Researcher: The target is an alkaline proteinase inhibitor/outer membrane lipoprotein Omp19 domain-containing protein from Ciceribacter, possibly just one domain of it, and the binder is a nanobody.

The target sequence is: MTPGRLIPASASRIAWFLFAMTITLLSAKAAGAGPEQFVGRWNVQSGGTGECTVELRSERNDGRFVARATACTGALASVRAWKPVPRGLSLLGRDETVIVTFEPVRGILFGRLVDGTLVAMRRMHD

The starting nanobody is: QVQLVETGGGLVQPGGSLRLSCTASGFPVDFFRMTWYRQAPGKQRELVAVININGEIINYTDSVRGRFTISRDNTKNMVYLQMNSLKPEDTAVYYCNVFNAPSWGQGTQVTVSS

The predicted pose of the binder on its target:
Amino acid sequence: MTPGRLIPASASRIAWFLFAMTITLLSAKAAGAGPEQFVGRWNVQSGGTGECTVELRSERNDGRFVARATACTGALASVRAWKPVPRGLSLLGRDETVIVTFEPVRGILFGRLVDGTLVAMRRMHD
Amino acid sequence: QVQLVETGGGLVQPGGSLRLSCTASGFPVDFFRMTWYRQAPGKQRELVAVININGEIINYTDSVRGRFTISRDNTKNMVYLQMNSLKPEDTAVYYCNVFNAPSWGQGTQVTVSS
Repeated sequence: MTPGRLIPASASRIAWFLFAMTITLLSAKAAGAGPEQFVGRWNVQSGGTGECTVELRSERNDGRFVARATACTGALASVRAWKPVPRGLSLLGRDETVIVTFEPVRGILFGRLVDGTLVAMRRMHD
Repeated sequence: QVQLVETGGGLVQPGGSLRLSCTASGFPVDFFRMTWYRQAPGKQRELVAVININGEIINYTDSVRGRFTISRDNTKNMVYLQMNSLKPEDTAVYYCNVFNAPSWGQGTQVTVSS
């Protein structure tokens, strides 16, 4: 019943049912119907050597979910927003330009920039 | 679609050999440090072997050192675990994964028995 553990328990039958389309706790996709499954801080590695941080937030600005890049360079420095897509998520710049689209491989998000540079994101644990 | 799938398990007699494969689709395996883990019934999953991005082998658990070899074939986008001199205690489900990935695949069952 405490917030920190609101996950798979097949418990709740209440408003949680309406909400339970999510409560399956972060565990996996089961919970992962909406954007909340991606919210948080991610360590981003580009081209094998570059590292930076991207924070994906649930709040919106002009109808788009907010993203913030810290210490990113190149195309990743332009990140301002994000959106979920069927198999993962896309990072967006101004005017909804797609910077990279990620798909999960075992919980690590993998994608390519338009120039072919490989990019991976790993959730940061706190 | 990105995918990572383990295959090659089976039943083998003690002293035999088996080669497990890990096939990647949609991403190059040499972009990641790759691992094999195993989990015997009733035990925690344990690291077996790690291969670095440049192909350098970082670690083997002591119980398999000298008998198991991790390798990679970037042209086929695969990672392998060659297992020689198999013992009953090697019986487990074997998992290939990206190093420190938070999620696991189905694995492949290896059973070493007479």

With residues numbered sequentially along each chain, what does the site look like?

Modeller: The structures and outcomes here all come from computer models, and none is measured. The target presents a nonpolar strand surface, including Val105, Ile108, Phe110, Leu118, Val119 and Ala120, bordered by Glu103, Arg122 and a loop carrying Arg106 and Gly107. The binder's CDR1 lies over Phe110 and its neighbours, while CDR3 meets Ile108 and the loop. Its framework joins in, with Glu6 forming a salt bridge to the target's Arg106.

Researcher: The starting design is our incumbent, the best so far. The first trial is N97D, in CDR3, where the binder's Asn97 rests against the target's Arg106. What happens?

Modeller: The variant is predicted to bind much more weakly, and it has no reliable pose. Aspartate looks a natural partner for arginine, but burying a charge may cost more than the pairing returns.

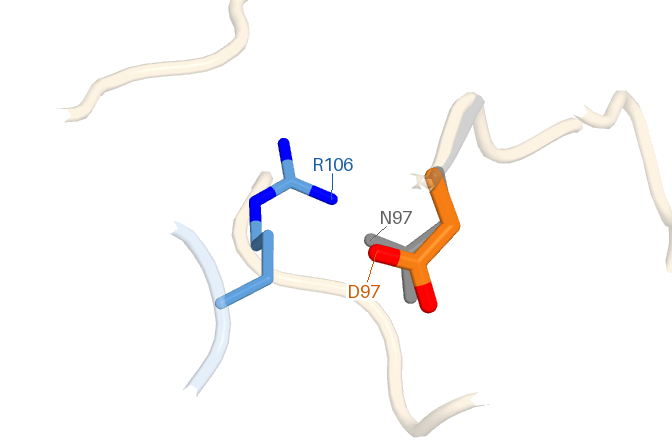
N97D overlaid on the incumbent's pose near target Arg106, with the old side chain gray, the new one orange and target residues blue. These views use one predicted model apiece and draw its polar contacts as dashes; the text goes by what most predictions agree on, which may be fewer bonds.

Researcher: What about P102D? The binder's Pro102, also in CDR3, lies against the target's Arg106 and Gly107.

Modeller: Predicted binding is far weaker, with no dependable placement of the nanobody. Proline restricts the backbone, so losing it may loosen CDR3 where it meets the target's loop.

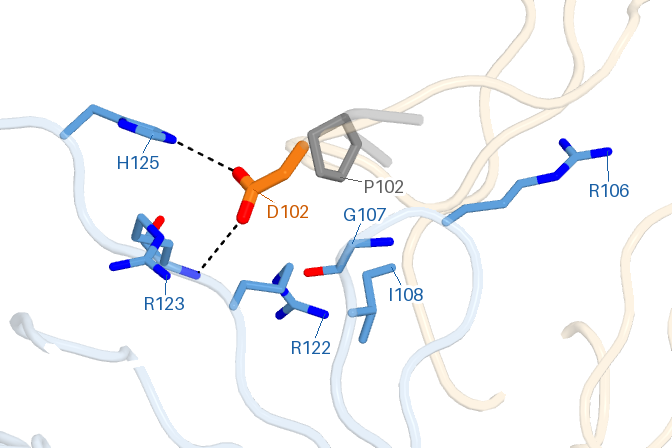
P102D with target Arg106, Gly107, Ile108, Arg122 and His125.

Researcher: Next comes N100L+S103A in CDR3. Asn100 only grazes the target's Arg122, while Ser103 leans on Arg106 and makes a backbone-to-backbone hydrogen bond with it.

Modeller: This pair is predicted to bind much more tightly and becomes the incumbent. Ala103 keeps the serine's contacts, and Leu100 still just brushes Arg122. The contacts don't explain the gain, and this trial cannot divide it between the mutations.

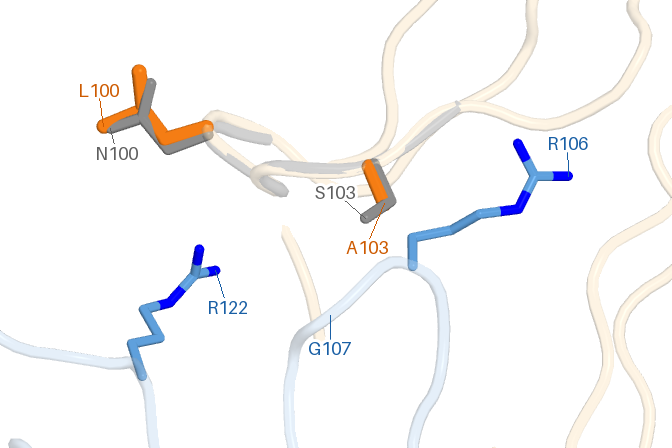
N100L+S103A with target Arg106, Gly107 and Arg122.

Researcher: How does V98L fare? The binder's Val98, in CDR3, sits against the target's Ile108.

Modeller: It is predicted to bind more tightly, so Leu98 is carried forward alongside Leu100 and Ala103. Leucine holds on to Ile108 and also reaches the target's Val105, while the binder's Pro28 gains contact with Phe110. The longer side chain probably fills this hydrophobic patch better.

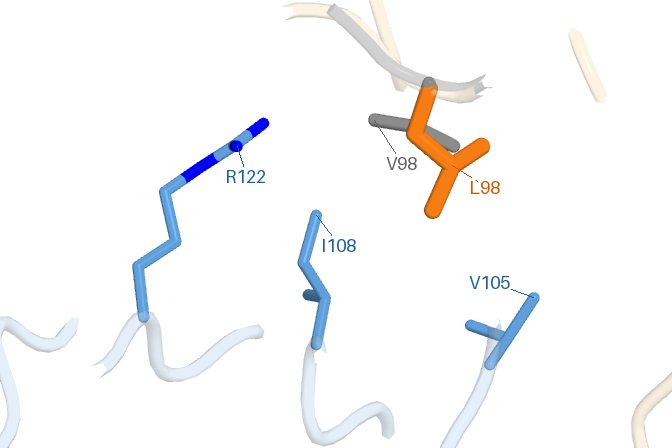
V98L with target Val105, Ile108 and Arg122.

Researcher: Suppose P102D is made on this incumbent, where Pro102 touches only the target's Gly107.

Modeller: The prediction is weaker binding, so proline stays. Asp102 makes a backbone hydrogen bond with the target's Arg106, and both touches and hydrogen-bonds to His125. However, the binder's Ala101 loses the target's Ile108. The new polar contacts apparently do not repay the change in the loop's shape and packing.

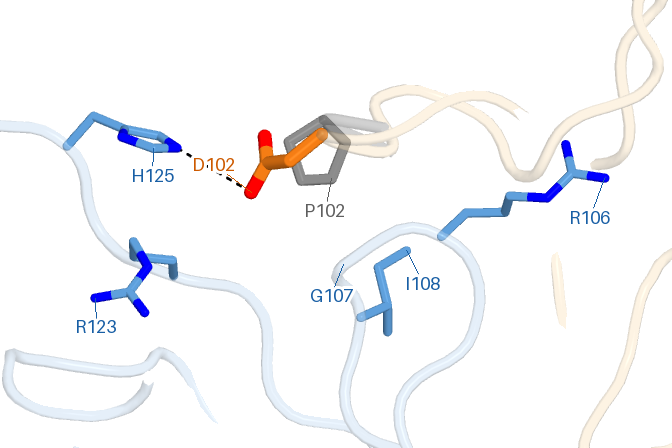
P102D with target Arg106, Gly107, Ile108, Arg123 and His125.

Researcher: And A103S? The binder's Ala103 rests on the target's Arg106, with a hydrogen bond between their backbones.

Modeller: Predicted binding is essentially unchanged, and the incumbent keeps alanine. Serine makes the same contacts, as suits a bond that needs no side chain. This suggests N100L supplied most of the earlier gain, though the comparison now has Leu98 present.

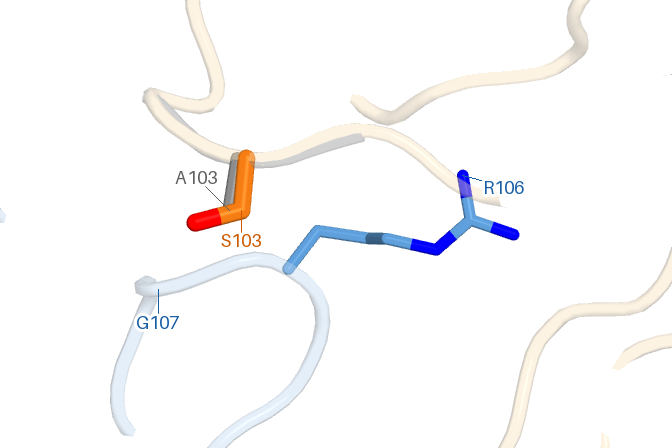
A103S with target Arg106 and Gly107.

Researcher: Now take F99N, in CDR3. Phe99 hydrogen-bonds through its backbone to the target's Arg122.

Modeller: That one is predicted to bind far more weakly, although the bond survives. Elsewhere, the binder's Pro28 loses the target's Phe110 and Phe31 loses Val119, while Phe32 picks up Arg122 and Leu98 picks up Phe110. The ring may support the binder's own loops, so that removing it shifts their packing.

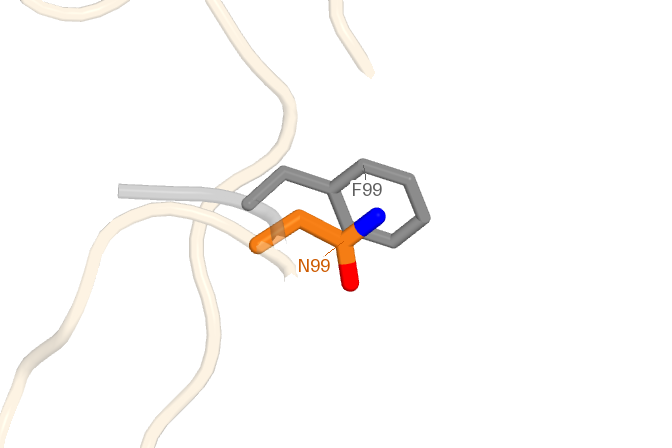
F99N, with no target residue close enough to be drawn.

Researcher: What does F99Y do to the same phenylalanine, with its backbone bond to Arg122?

Modeller: It is predicted to bind about as tightly as the incumbent, which stays. Tyr99 preserves the bond. Taken with the asparagine result, this suggests that the aromatic ring matters and an added hydroxyl is tolerated.

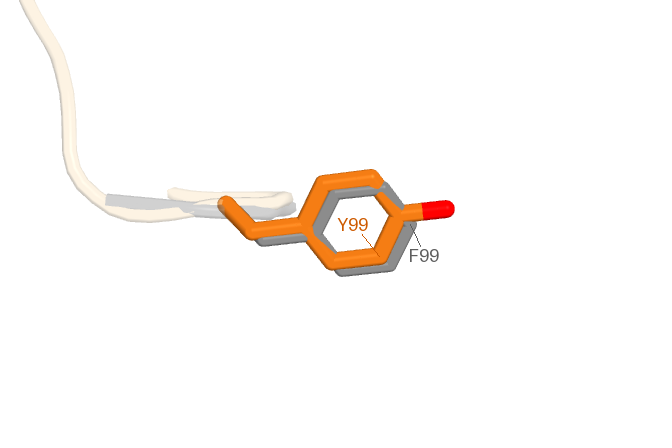
F99Y, with no target residue close enough to be drawn.

Researcher: Then there is F31Y+F99Y. Phe31, in CDR1, nestles against the target's Phe110, Leu118, Val119 and Ala120, and Phe99 has its bond to Arg122.

Modeller: Together they are predicted to bind much more weakly. Tyr99 keeps its bond, but Tyr31 retains only Leu118 and reaches the target's Gly47 instead. The binder's Val2, Phe27 and Pro28 also lose contacts, though Val2 gains Phe110. Since F99Y alone makes little difference, F31Y is the likely cause. Its hydroxyl probably fits poorly in that snug, nonpolar spot.

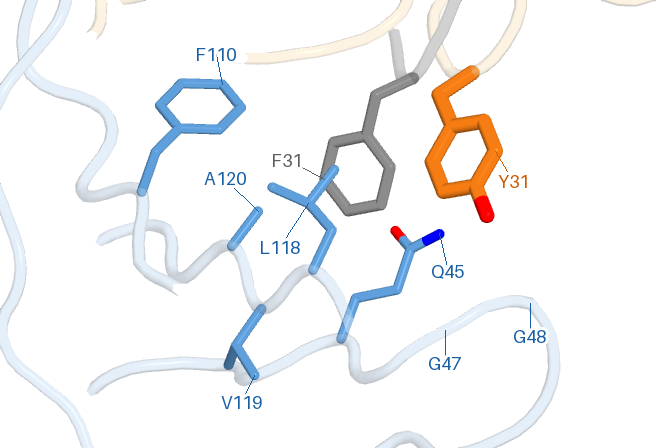
F31Y with target Gly47, Phe110, Leu118, Val119 and Ala120.

Researcher: How about P28E? The binder's Pro28, in CDR1, lies on the target's Phe110 and Leu118.

Modeller: Much weaker binding is predicted. Glu28 finds no lasting partner, and the binder's Phe27 comes off the target's Val105 and Phe110. New contacts, including a backbone hydrogen bond from the binder's Gly26 to Arg112, do not compensate. A flexible, charged residue seems a poor substitute for a compact ring on a hydrophobic surface.

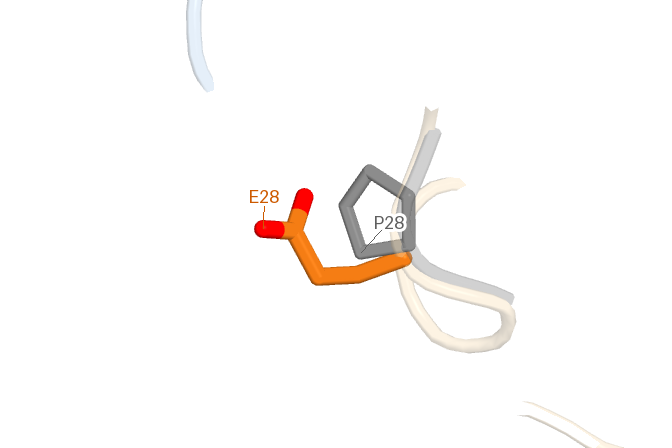
P28E, with the incumbent overlaid on the variant's pose and no target residue close enough to be drawn.

Researcher: What happens with N97D on the present incumbent? Asn97 still touches the target's Arg106.

Modeller: Again it is predicted to bind far more weakly, without a credible pose. The two side chains are similar in size, so the charge or the loss of the amide's hydrogen-bond donor is the likely problem.

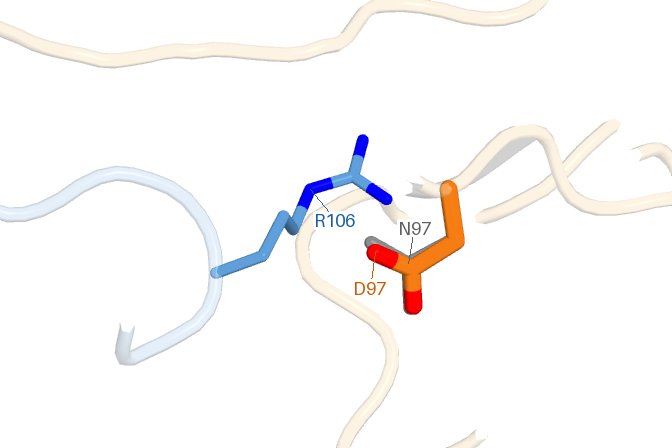
N97D overlaid on the incumbent's pose near target Arg106.

Researcher: Consider L98V+L100F. The binder's Leu98 contacts the target's Val105 and Ile108, and Leu100 skims Arg122.

Modeller: Predicted binding drops sharply, and no pose can be trusted. Valine undoes an earlier gain, but it permits a defined complex when paired with Leu100. The bulky Phe100 may therefore add to the loss, although it is not tested alone.

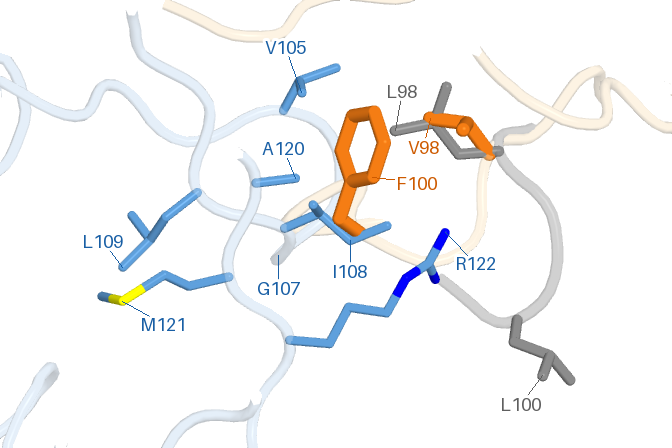
L98V+L100F overlaid on the incumbent's pose near target Val105, Ile108, Ala120 and Arg122.

Researcher: And A101Y, in CDR3? The binder's Ala101 sits against the target's Arg106 and Ile108.

Modeller: The tyrosine variant is predicted to bind much more weakly, and its placement is uncertain. A methyl group fits close to the target's loop, where there is probably no room for a ring.

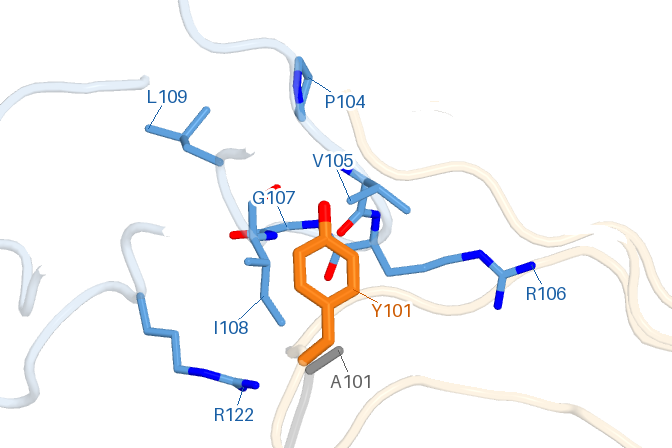
A101Y overlaid on the incumbent's pose near target Val105, Arg106, Gly107 and Ile108.

Researcher: Next is F31K+L100V. Phe31 covers the target's Phe110, Leu118, Val119 and Ala120, while Leu100 makes slight contact with Arg122.

Modeller: This combination is predicted to bind far more weakly, and it docks differently. Lys31 leaves the hydrophobic patch for the target's Gly47 and Gly48, forming a backbone hydrogen bond with Gly48. The backbone of Val100 bonds to Arg122. Losing Phe31's packing would fit the tyrosine result, but neither mutation is isolated.

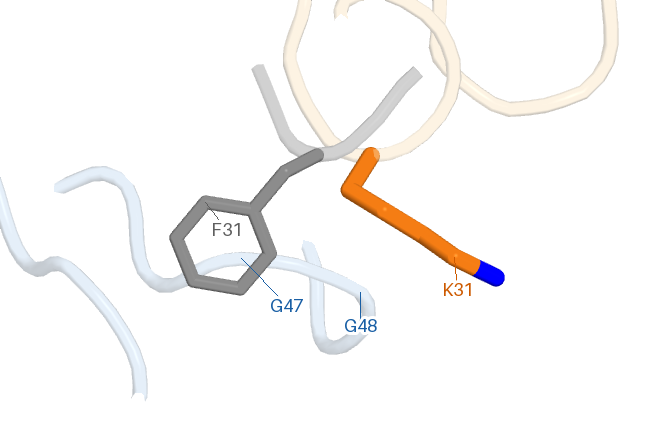
F31K, with the incumbent overlaid on the variant's pose, near target Gly47 and Gly48.

Researcher: What of P28M+A103W? Pro28 rests on the target's Phe110 and Leu118, and Ala103 touches Arg106 and bonds to its backbone.

Modeller: They are predicted to bind much more weakly, with no settled pose. Methionine is nonpolar but lacks proline's rigidity, and tryptophan may crowd the backbone pairing. Either or both could be responsible.

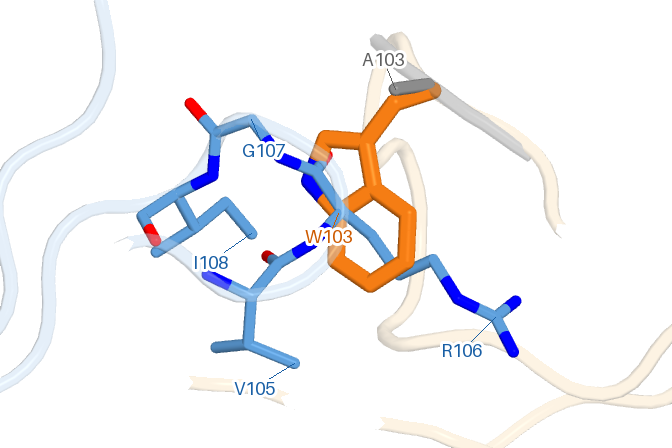
A103W overlaid on the incumbent's pose near target Val105, Arg106, Gly107 and Ile108.

Researcher: How does P28T+A103I compare? It replaces the same proline on Phe110 and Leu118, and the same alanine beside Arg106.

Modeller: Here too the prediction is far weaker binding and no convincing pose. Both new side chains branch next to the backbone, which could distort the loops, but their effects cannot be separated.

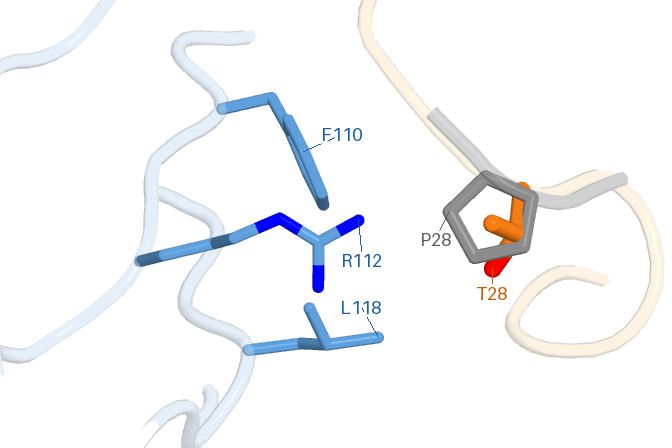
P28T overlaid on the incumbent's pose near target Phe110, Arg112 and Leu118.

Researcher: What about F32R+L98F? Phe32, in CDR1, contacts the target's Ile108, Phe110 and Ala120, and Leu98 meets Val105 and Ile108.

Modeller: The variant is predicted to bind much more weakly and has no well-defined position on the target. Arginine would bring charge onto a nonpolar surface, and phenylalanine may overfill leucine's space. This trial doesn't show which matters more.

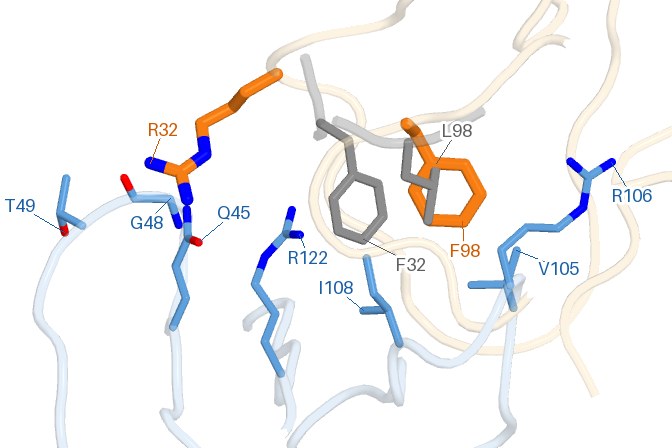
F32R+L98F overlaid on the incumbent's pose near target Val105, Arg106, Ile108 and Arg122.

Researcher: Which design is best overall?

Modeller: The one carrying V98L+N100L+S103A. It is predicted to bind much more tightly than the start, and its modelled interface is well defined.

Its sequence is: QVQLVETGGGLVQPGGSLRLSCTASGFPVDFFRMTWYRQAPGKQRELVAVININGEIINYTDSVRGRFTISRDNTKNMVYLQMNSLKPEDTAVYYCNLFLAPAWGQGTQVTVSS

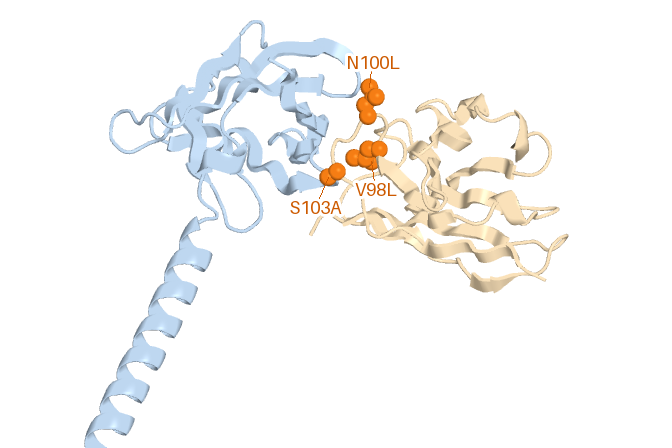
The whole final complex, with the target pale blue, the binder pale orange and side chains that differ from the start as orange spheres.

Researcher: So what does this target want from a binder?

Modeller: The predictions favor close nonpolar packing on its strands. The binder's Phe27, Pro28, Phe31 and Phe32 cover the surface around the target's Phe110, and leucine at binder position 98 spans Val105 and Ile108 better than valine. The target's Arg106 is held by the binder's Glu6 salt bridge and by backbone bonds from Leu4, Cys96 and Ala103.

In CDR3, the predictions favor neutral asparagine at 97, phenylalanine or tyrosine at 99, probably leucine at 100, alanine at 101, proline at 102, and alanine or serine at 103. They argue against aspartate at 97 or 102, despite the nearby arginine, and against a bulky ring at 101. Replacing Pro28 or putting polar groups on the hydrophobic patch also looks unfavorable, though much of that evidence comes from paired mutations.